User: The target is the hydrogenase maturation factor HypA from Campylobacter.

Target sequence: MHELSIIIDLIELCEENAKKNKAEQVDEIIIKIGKLSGVEAHYLQSAFEFYHVTSDICKNAKLTINIQPVIVFCNDCNQNSELKDNNFKCQKCGSRNLKVIDGEDMYLMQIIMH

Starting minibinder: GRRFRIDVEYRFNDSEGLTIEELPDGRLRITAYAATEAAARRGLARLLNYLERADAPDIEFELEIVIRPAAQ

Structure prediction before any mutation:
């Protein structure tokens, strides 16, 4: 897992979107990091601070990181609940018949530009 | 220029999902879905690393990979 390589890809994606929309600058980059994504927010933020200044379009951008807990759907009671660190069961009924519905991935959610 | 927002929702990871079910013998079956075996294996590795870091109790697992081409 290489947080710098993720930031390089993120900045390229933001530059592409800025050019498509004929923006002059990216002001804010909003990402969501799921707890199961394997991405460490502190290291990602540090890599961003190091790298973003090399991009003319993103040099003034702020990175906003939202941490997403693991959310599961219980197939037995049809409720969503947060999957706690070491507890593989539905908070409502105790079932272990679960589907992970959020917290698995990292996403670029929004870009704010002018 | 005016300030504006675009919604992107670009997904960096290539896994297609994880499911958990309890087997009759008390073990857990964890199934990883992805378009390729490599992506499914990465999804399982992330889960196992999460459990290791979280000091999870000793739980016996059956691990399964389901390969399906990306639909979207």
């Amino acid at each position: 897992m290489h947080e710098l390589s993720i930031i390089i890809d993120l900045i390229e994606l933001c530059e592409e979107n800025a050019k498509k929309n004929k923006a002059e600058q990216v002001d804010e980059i909003i990402i969501k990091i799921g707890k199961l994504s394997g991405v460490e927010a502190h290291y990602l933020q540090s890599a961003f601070e190091f790298y973003h200044v090399t991009s003319d379009i993103c040099k003034n951008a702020k990175l906003t990181i939202n941490i997403q807990p693991v959310i599961v759907f219980c197939n037995d009671c049809n409720q969503n609940s947060e999957l706690k660190d070491n507890n593989f069961k539905c908070q409502k009924c105790g079932s272990r018949n679960l589907k992970v519905i959020d917290g698995e991935d990292m996403y670029l959610m929004q870009i704010i530009m002018h | 220029g005016r300030r504006f927002r675009i919604d992107v929702e670009y997904r960096f990871n290539d896994s297609e999902g994880l499911t958990i079910e309890e087997l009759p013998d008390g073990r857990l079956r964890i199934t990883a879905y992805a378009a390729t075996e490599a992506a499914a294996r990465r999804g399982l590795a992330r889960l196992l690393n999460y459990l290791e870091r979280a000091d999870a109790p000793d739980i016996e697992f059956e691990l399964e990979i389901v390969i399906r081409p990306a639909a979207q």

Advisor: All structures and binding effects discussed here are predicted by computation, and none is measured.

User: What does E22Y do to the starting binder?

Advisor: Predicted affinity falls, so the starting design remains the reference. Binder Glu22 rests against target Arg96, while Tyr22 also reaches target Phe88 and forms a backbone hydrogen bond with Arg96. However, binder Leu18 loses its backbone pairing with target Val100, suggesting that fitting the ring disturbs the rest of this strand.

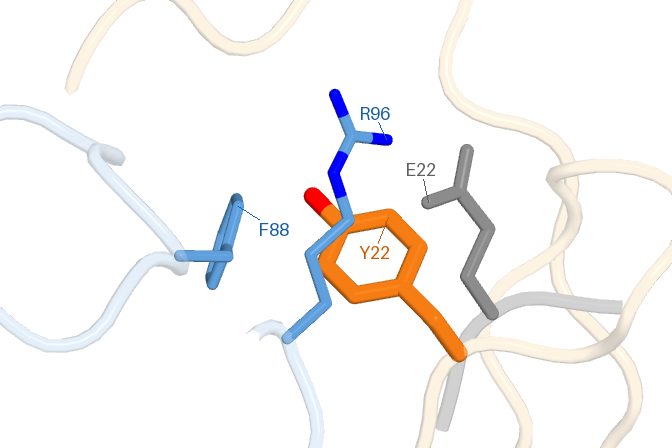
E22Y beside target Phe88 and Arg96, with the old side chain gray, the new one orange and target residues blue. Each close-up shows one of several predicted models, with close polar atoms joined by dashes; some don't hold up in repeat predictions, and the text doesn't count them.

User: What about R5T, in the first strand?

Advisor: The edit is predicted to be tolerated, with no real gain, and is not kept. Threonine lies against target Gln110 and Ile112 just as arginine does, so the long, charged side chain appears dispensable.

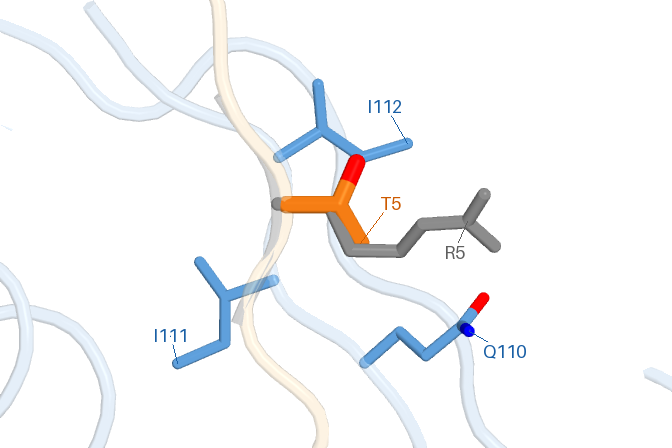
R5T with target Gln110, Ile111 and Ile112.

User: How does I20N fare in the third strand?

Advisor: Predicted binding is weaker. Binder Ile20 touches target Phe88 and Leu98. Asparagine keeps the backbone pairing with Leu98 and adds a hydrogen bond to the backbone of target Arg96, but no longer packs against Leu98. The polar amide may be a poor substitute beside these hydrophobic residues.

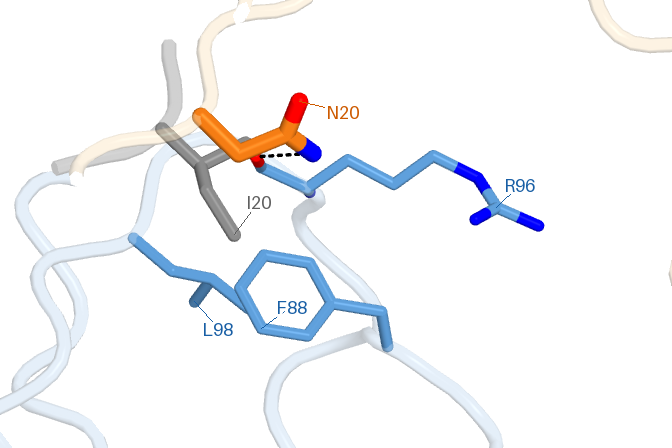
I20N with target Phe88, Arg96 and Leu98.

User: And I30L, in the fourth strand?

Advisor: Predicted affinity rises, and this mutant becomes the reference. Neither side chain makes a lasting target contact, so the effect is probably indirect. Binder Ile59 now meets target Phe88 as binder Ile20 leaves it, and binder Tyr50 trades target Lys35 for Val70. Moving the side chain's branch point may repack the binder behind this surface.

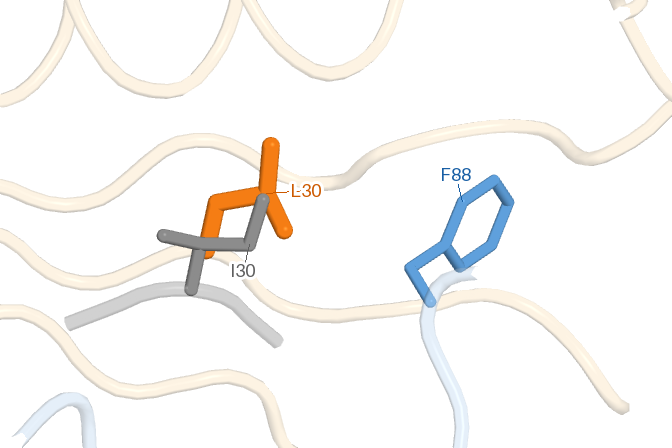
I30L near target Phe88.

User: What happens with R46W in the helix?

Advisor: It is disfavored by the calculation. Binder Arg46 lies along target Leu36 and Ser37, whereas tryptophan shifts to Ser37 and Gly38. The rigid, bulky ring may fit this target loop less well than a flexible chain that can reach Leu36.

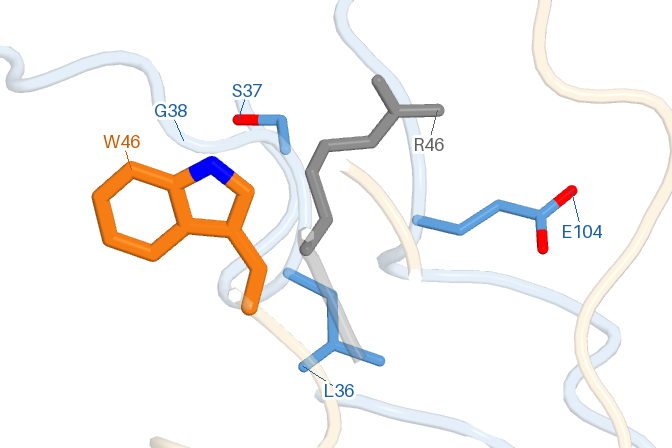
R46W with target Leu36, Ser37, Gly38 and Glu104.

User: How does I20E compare with the reference?

Advisor: Predicted binding is far weaker. Glutamate retains the backbone pairing with target Leu98, but its side chain leaves that residue for target Phe88 and Arg96. Binder Ile59 also loses Phe88. A likely cost is stripping water from a carboxylate in largely hydrophobic surroundings.

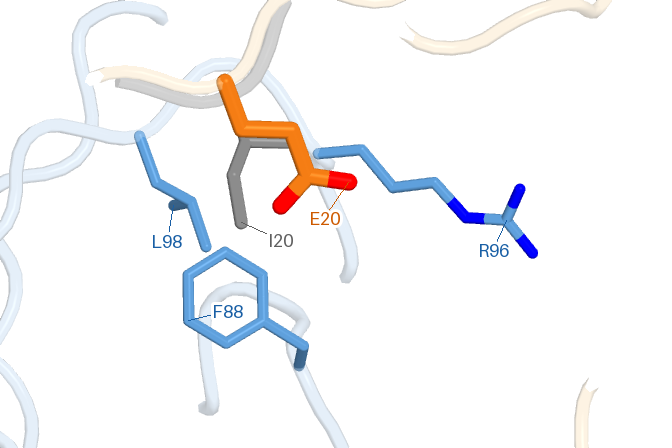
I20E with target Phe88, Arg96 and Leu98.

User: What if F4I, R11W and D55Y come together?

Advisor: The combination is predicted to be damaging. Binder Phe4 spans target Asn21, Ala23 and Met113, but the smaller isoleucine holds only Met113. Binder Trp11 stays against target Tyr107 yet cannot replace arginine's salt bridge to target Asp105. Binder Tyr55 gains contacts along target Asn86, Asn87 and Phe88. The losses seem to outweigh that gain, though no edit is isolated.

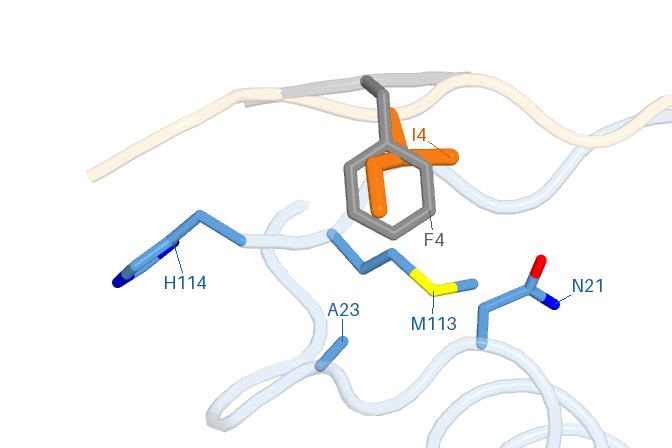
F4I with target Asn21, Ala23, Met113 and His114.

User: What does the loop edit P57I do?

Advisor: Predicted affinity is about the same, and the reference keeps proline. Neither residue steadily touches the target, which fits the lack of an effect.

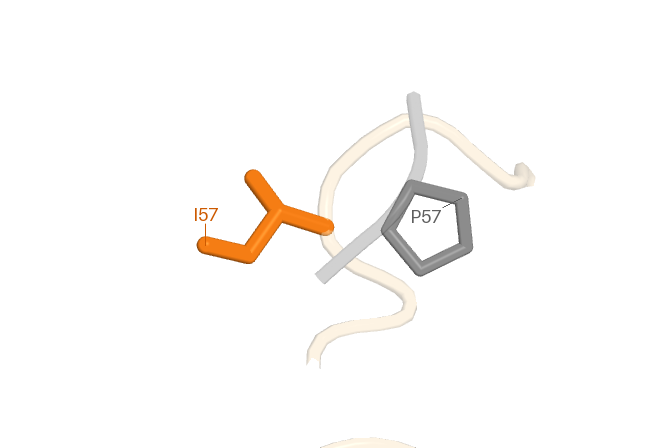
P57I, with the old binder laid onto the new pose and no target residue close enough to draw.

User: What about R46N?

Advisor: This edit is predicted to be advantageous and is carried forward. Asparagine keeps arginine's contacts with target Leu36 and Ser37 and adds a hydrogen bond to the Ser37 backbone, as does binder Asn13. A short amide seems to suit this loop better than either arginine or tryptophan, placing a hydrogen-bonding group close by with little bulk.

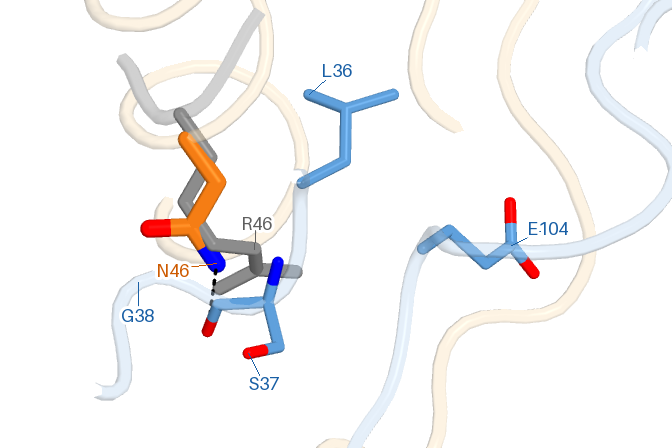
R46N with target Leu36, Ser37, Gly38 and Glu104.

User: And D7V, in the first strand?

Advisor: It is predicted to weaken binding. Binder Asp7 hydrogen-bonds to target Gln110, while valine only grazes Gln110 and neighboring Met109. Binder Asn13 also loses its bond to target Ser37. Valine generally suits strands, but that apparently does not repay the lost polar contacts.

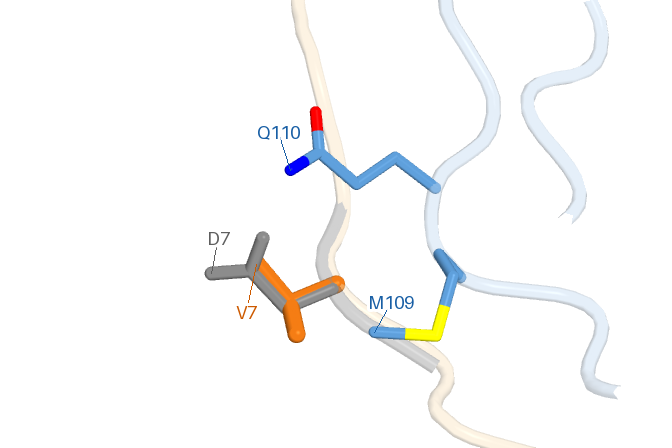
D7V with target Met109 and Gln110.

User: How does I20T fare?

Advisor: It is predicted to be tolerated, and the reference keeps isoleucine. Threonine gives up packing against target Leu98, touches target Phe88 and hydrogen-bonds to the backbone of target Arg96. The disfavored asparagine makes the same contacts, so these alone do not explain the difference. Threonine shares isoleucine's beta-branched shape, which may help preserve the strand.

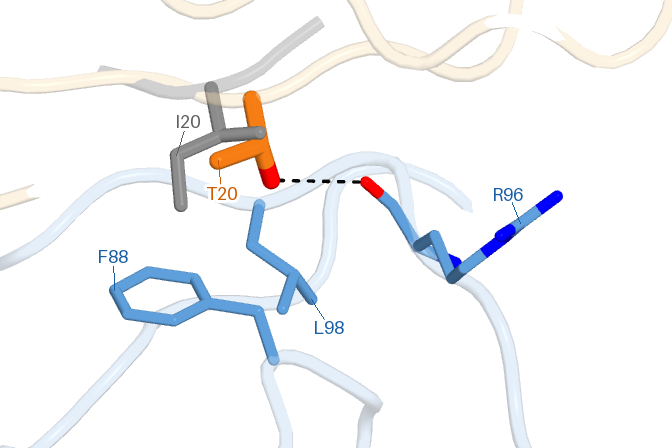
I20T with target Phe88, Arg96 and Leu98.

User: What about F4Q, T19Q and E22M together?

Advisor: Predicted affinity falls sharply. Binder Gln4 hydrogen-bonds to the backbone of target Asn21 but loses the ring's packing against target Asn21, Ala23 and Met113. Binder Gln19 gives up threonine's contact with target Lys99, while binder Met22 keeps glutamate's contacts with target Arg96 and Asn97. Losing the aromatic ring is a plausible cause, but the other edits may contribute.

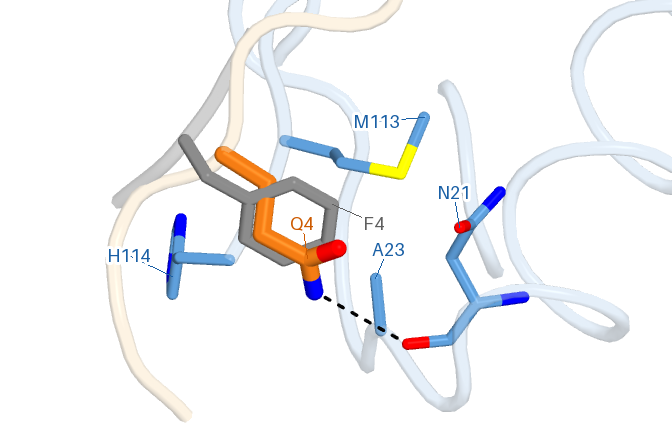
F4Q with target Asn21, Ala23, Met113 and His114.

User: What comes of I6L, R11K and A54I?

Advisor: The calculation disfavors this mutant. Binder Leu6 keeps its backbone pairing with target Ile111 but loses isoleucine's side-chain contact there. Binder Lys11 preserves the salt bridge to target Asp105, and binder Ile54 adds target Asp85 to alanine's contacts. Looser strand packing or crowding at that target loop could be responsible.

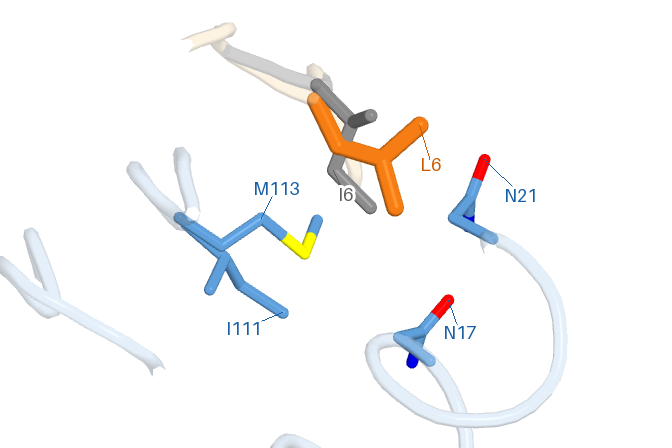
I6L with target Asn17, Asn21, Ile111 and Met113.

User: And R3K, R5Y and I20E?

Advisor: Predicted binding is much weaker. Binder Lys3 loses arginine's salt bridge to target Asp27, while binder Tyr5 still rests on target Gln110 and Ile112. Binder Glu20 now forms a salt bridge with target Arg96 but again stops packing against target Leu98. Since I20E alone is predicted to be very damaging, it probably explains much of this result.

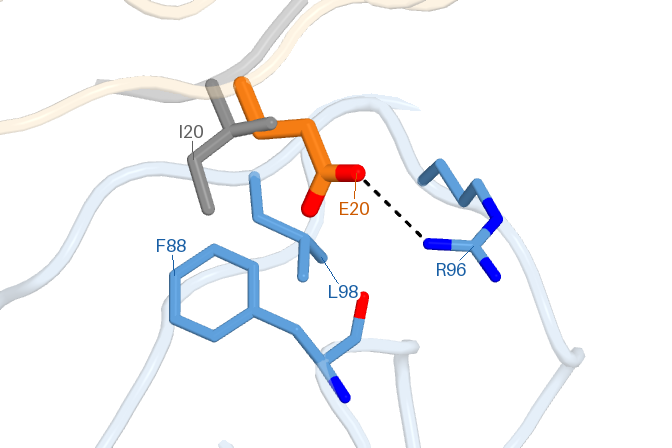
I20E with target Phe88, Arg96 and Leu98.

User: What happens with E21Q, L51A and A54G?

Advisor: Together they are predicted to strengthen binding, and all three enter the reference. Binder position 21 only brushes target Arg96 and Asn97, before and after. Binder Ala51 still touches target Phe88, whereas binder Gly54 loses that contact. Binder Ile20, Leu30 and Leu47 now close in on the ring. Smaller residues may let Phe88 settle between helix and sheet, though no single edit can take the credit.

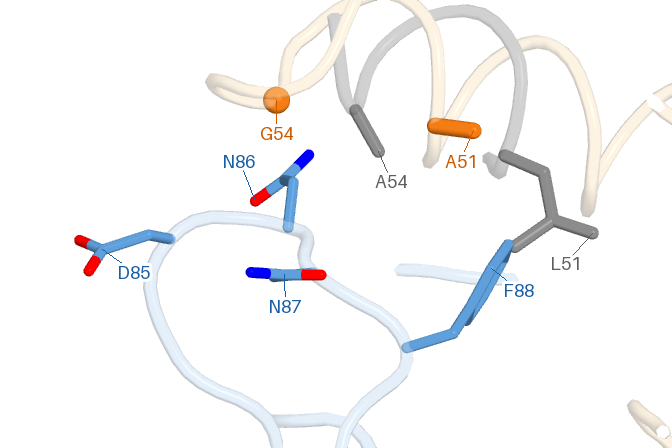
A54G and L51A with target Asp85, Asn86, Asn87 and Phe88.

User: What does A35P do?

Advisor: Predicted binding is essentially unchanged, so alanine stays. This binder loop position has no persistent target contact with either residue, and any stiffening from proline brings no evident benefit.

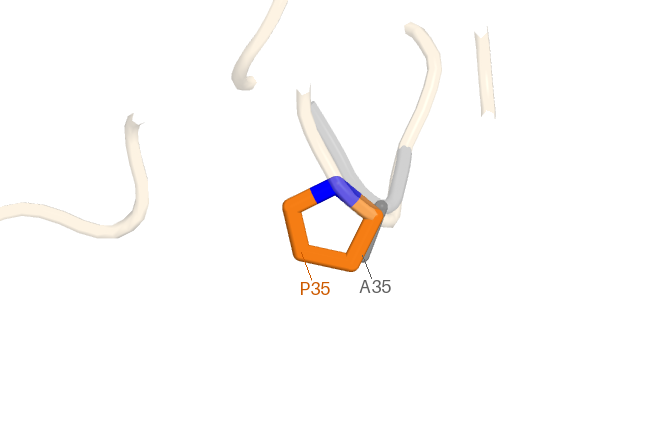
A35P, with no target residue close enough to draw.

User: How about R3V, F12L and I20V?

Advisor: Predicted affinity falls. Binder Val3 cannot form the salt bridge to target Asp27. Binder Leu12 keeps target Ile6 and Met106 but loses phenylalanine's reach to target Leu10, Tyr107 and Leu108. Binder Val20 holds target Phe88 but no longer packs against target Leu98. Each smaller side chain sheds contacts, so the cost may be shared.

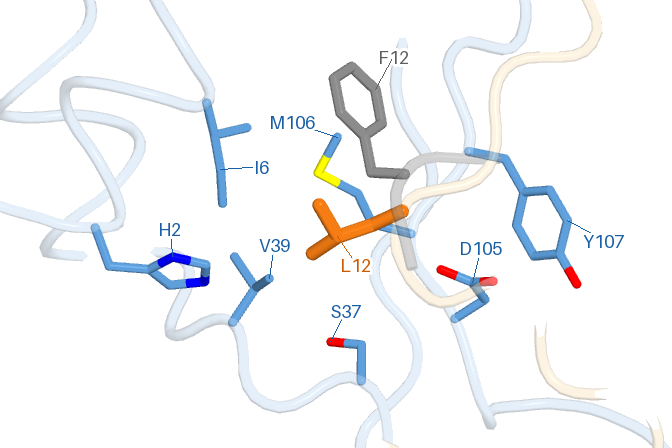
F12L with target residues including Ile6, Asp105, Met106 and Tyr107.

User: And E22G, L44A and I65V?

Advisor: This mutant is strongly disfavored by the calculation. Glycine at binder position 22 swaps a backbone hydrogen bond with target Asn97 for one with target Arg96. Binder positions 44 and 65 have no stable target contact in either form, so the interface explains little. Trimming hydrophobic residues and putting glycine in a strand may destabilize the binder's own fold.

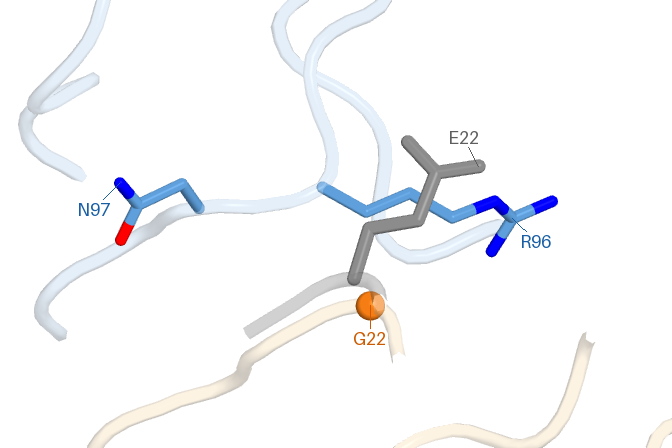
E22G with target Arg96 and Asn97.

User: Which design comes out best overall?

Advisor: It is the reference carrying E21Q, I30L, R46N, L51A and A54G. Its predicted binding is far stronger than the starting design's, and its interface is modelled with confidence.

Final sequence: GRRFRIDVEYRFNDSEGLTIQELPDGRLRLTAYAATEAAARRGLANLLNYAERGDAPDIEFELEIVIRPAAQ

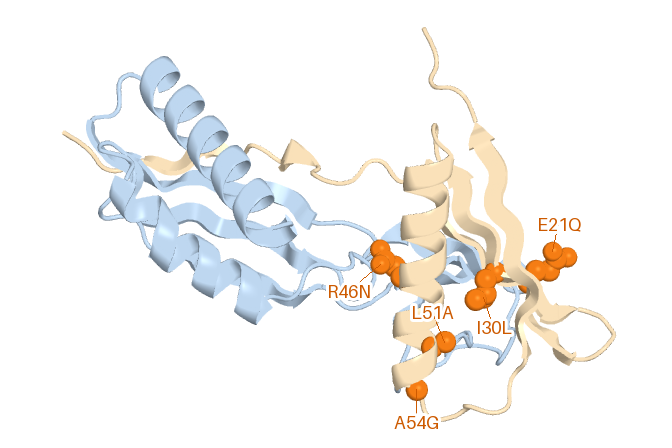
The final complex, with the target pale blue, the binder pale orange and side chains that differ from the start as orange spheres.

User: What does this target want from a binder?

Advisor: The predictions favor backbone pairing along two target stretches, Met106 to Met113 and Leu98 to Val100, supported by hydrophobic side chains. On the binder, that points to aromatic Phe4 and Phe12 and branched Ile6, although the evidence for these comes from combined edits. Position 20 does best with an uncharged, beta-branched residue, either isoleucine or threonine. Target Phe88 appears to prefer a pocket lined by binder Ile20, Leu28, Leu30, Leu47 and Tyr50, with small residues at 51 and 54.

The favored polar contacts join binder Asn46 to the backbone of target Leu36 and Ser37, binder Arg3 to target Asp27, and binder Arg11 to target Glu104 and Asp105.

The calculation argues against glutamate or asparagine at binder position 20, tyrosine at 22, tryptophan at 46 and valine at 7. It also suggests caution in shrinking hydrophobic residues that may support the binder's fold.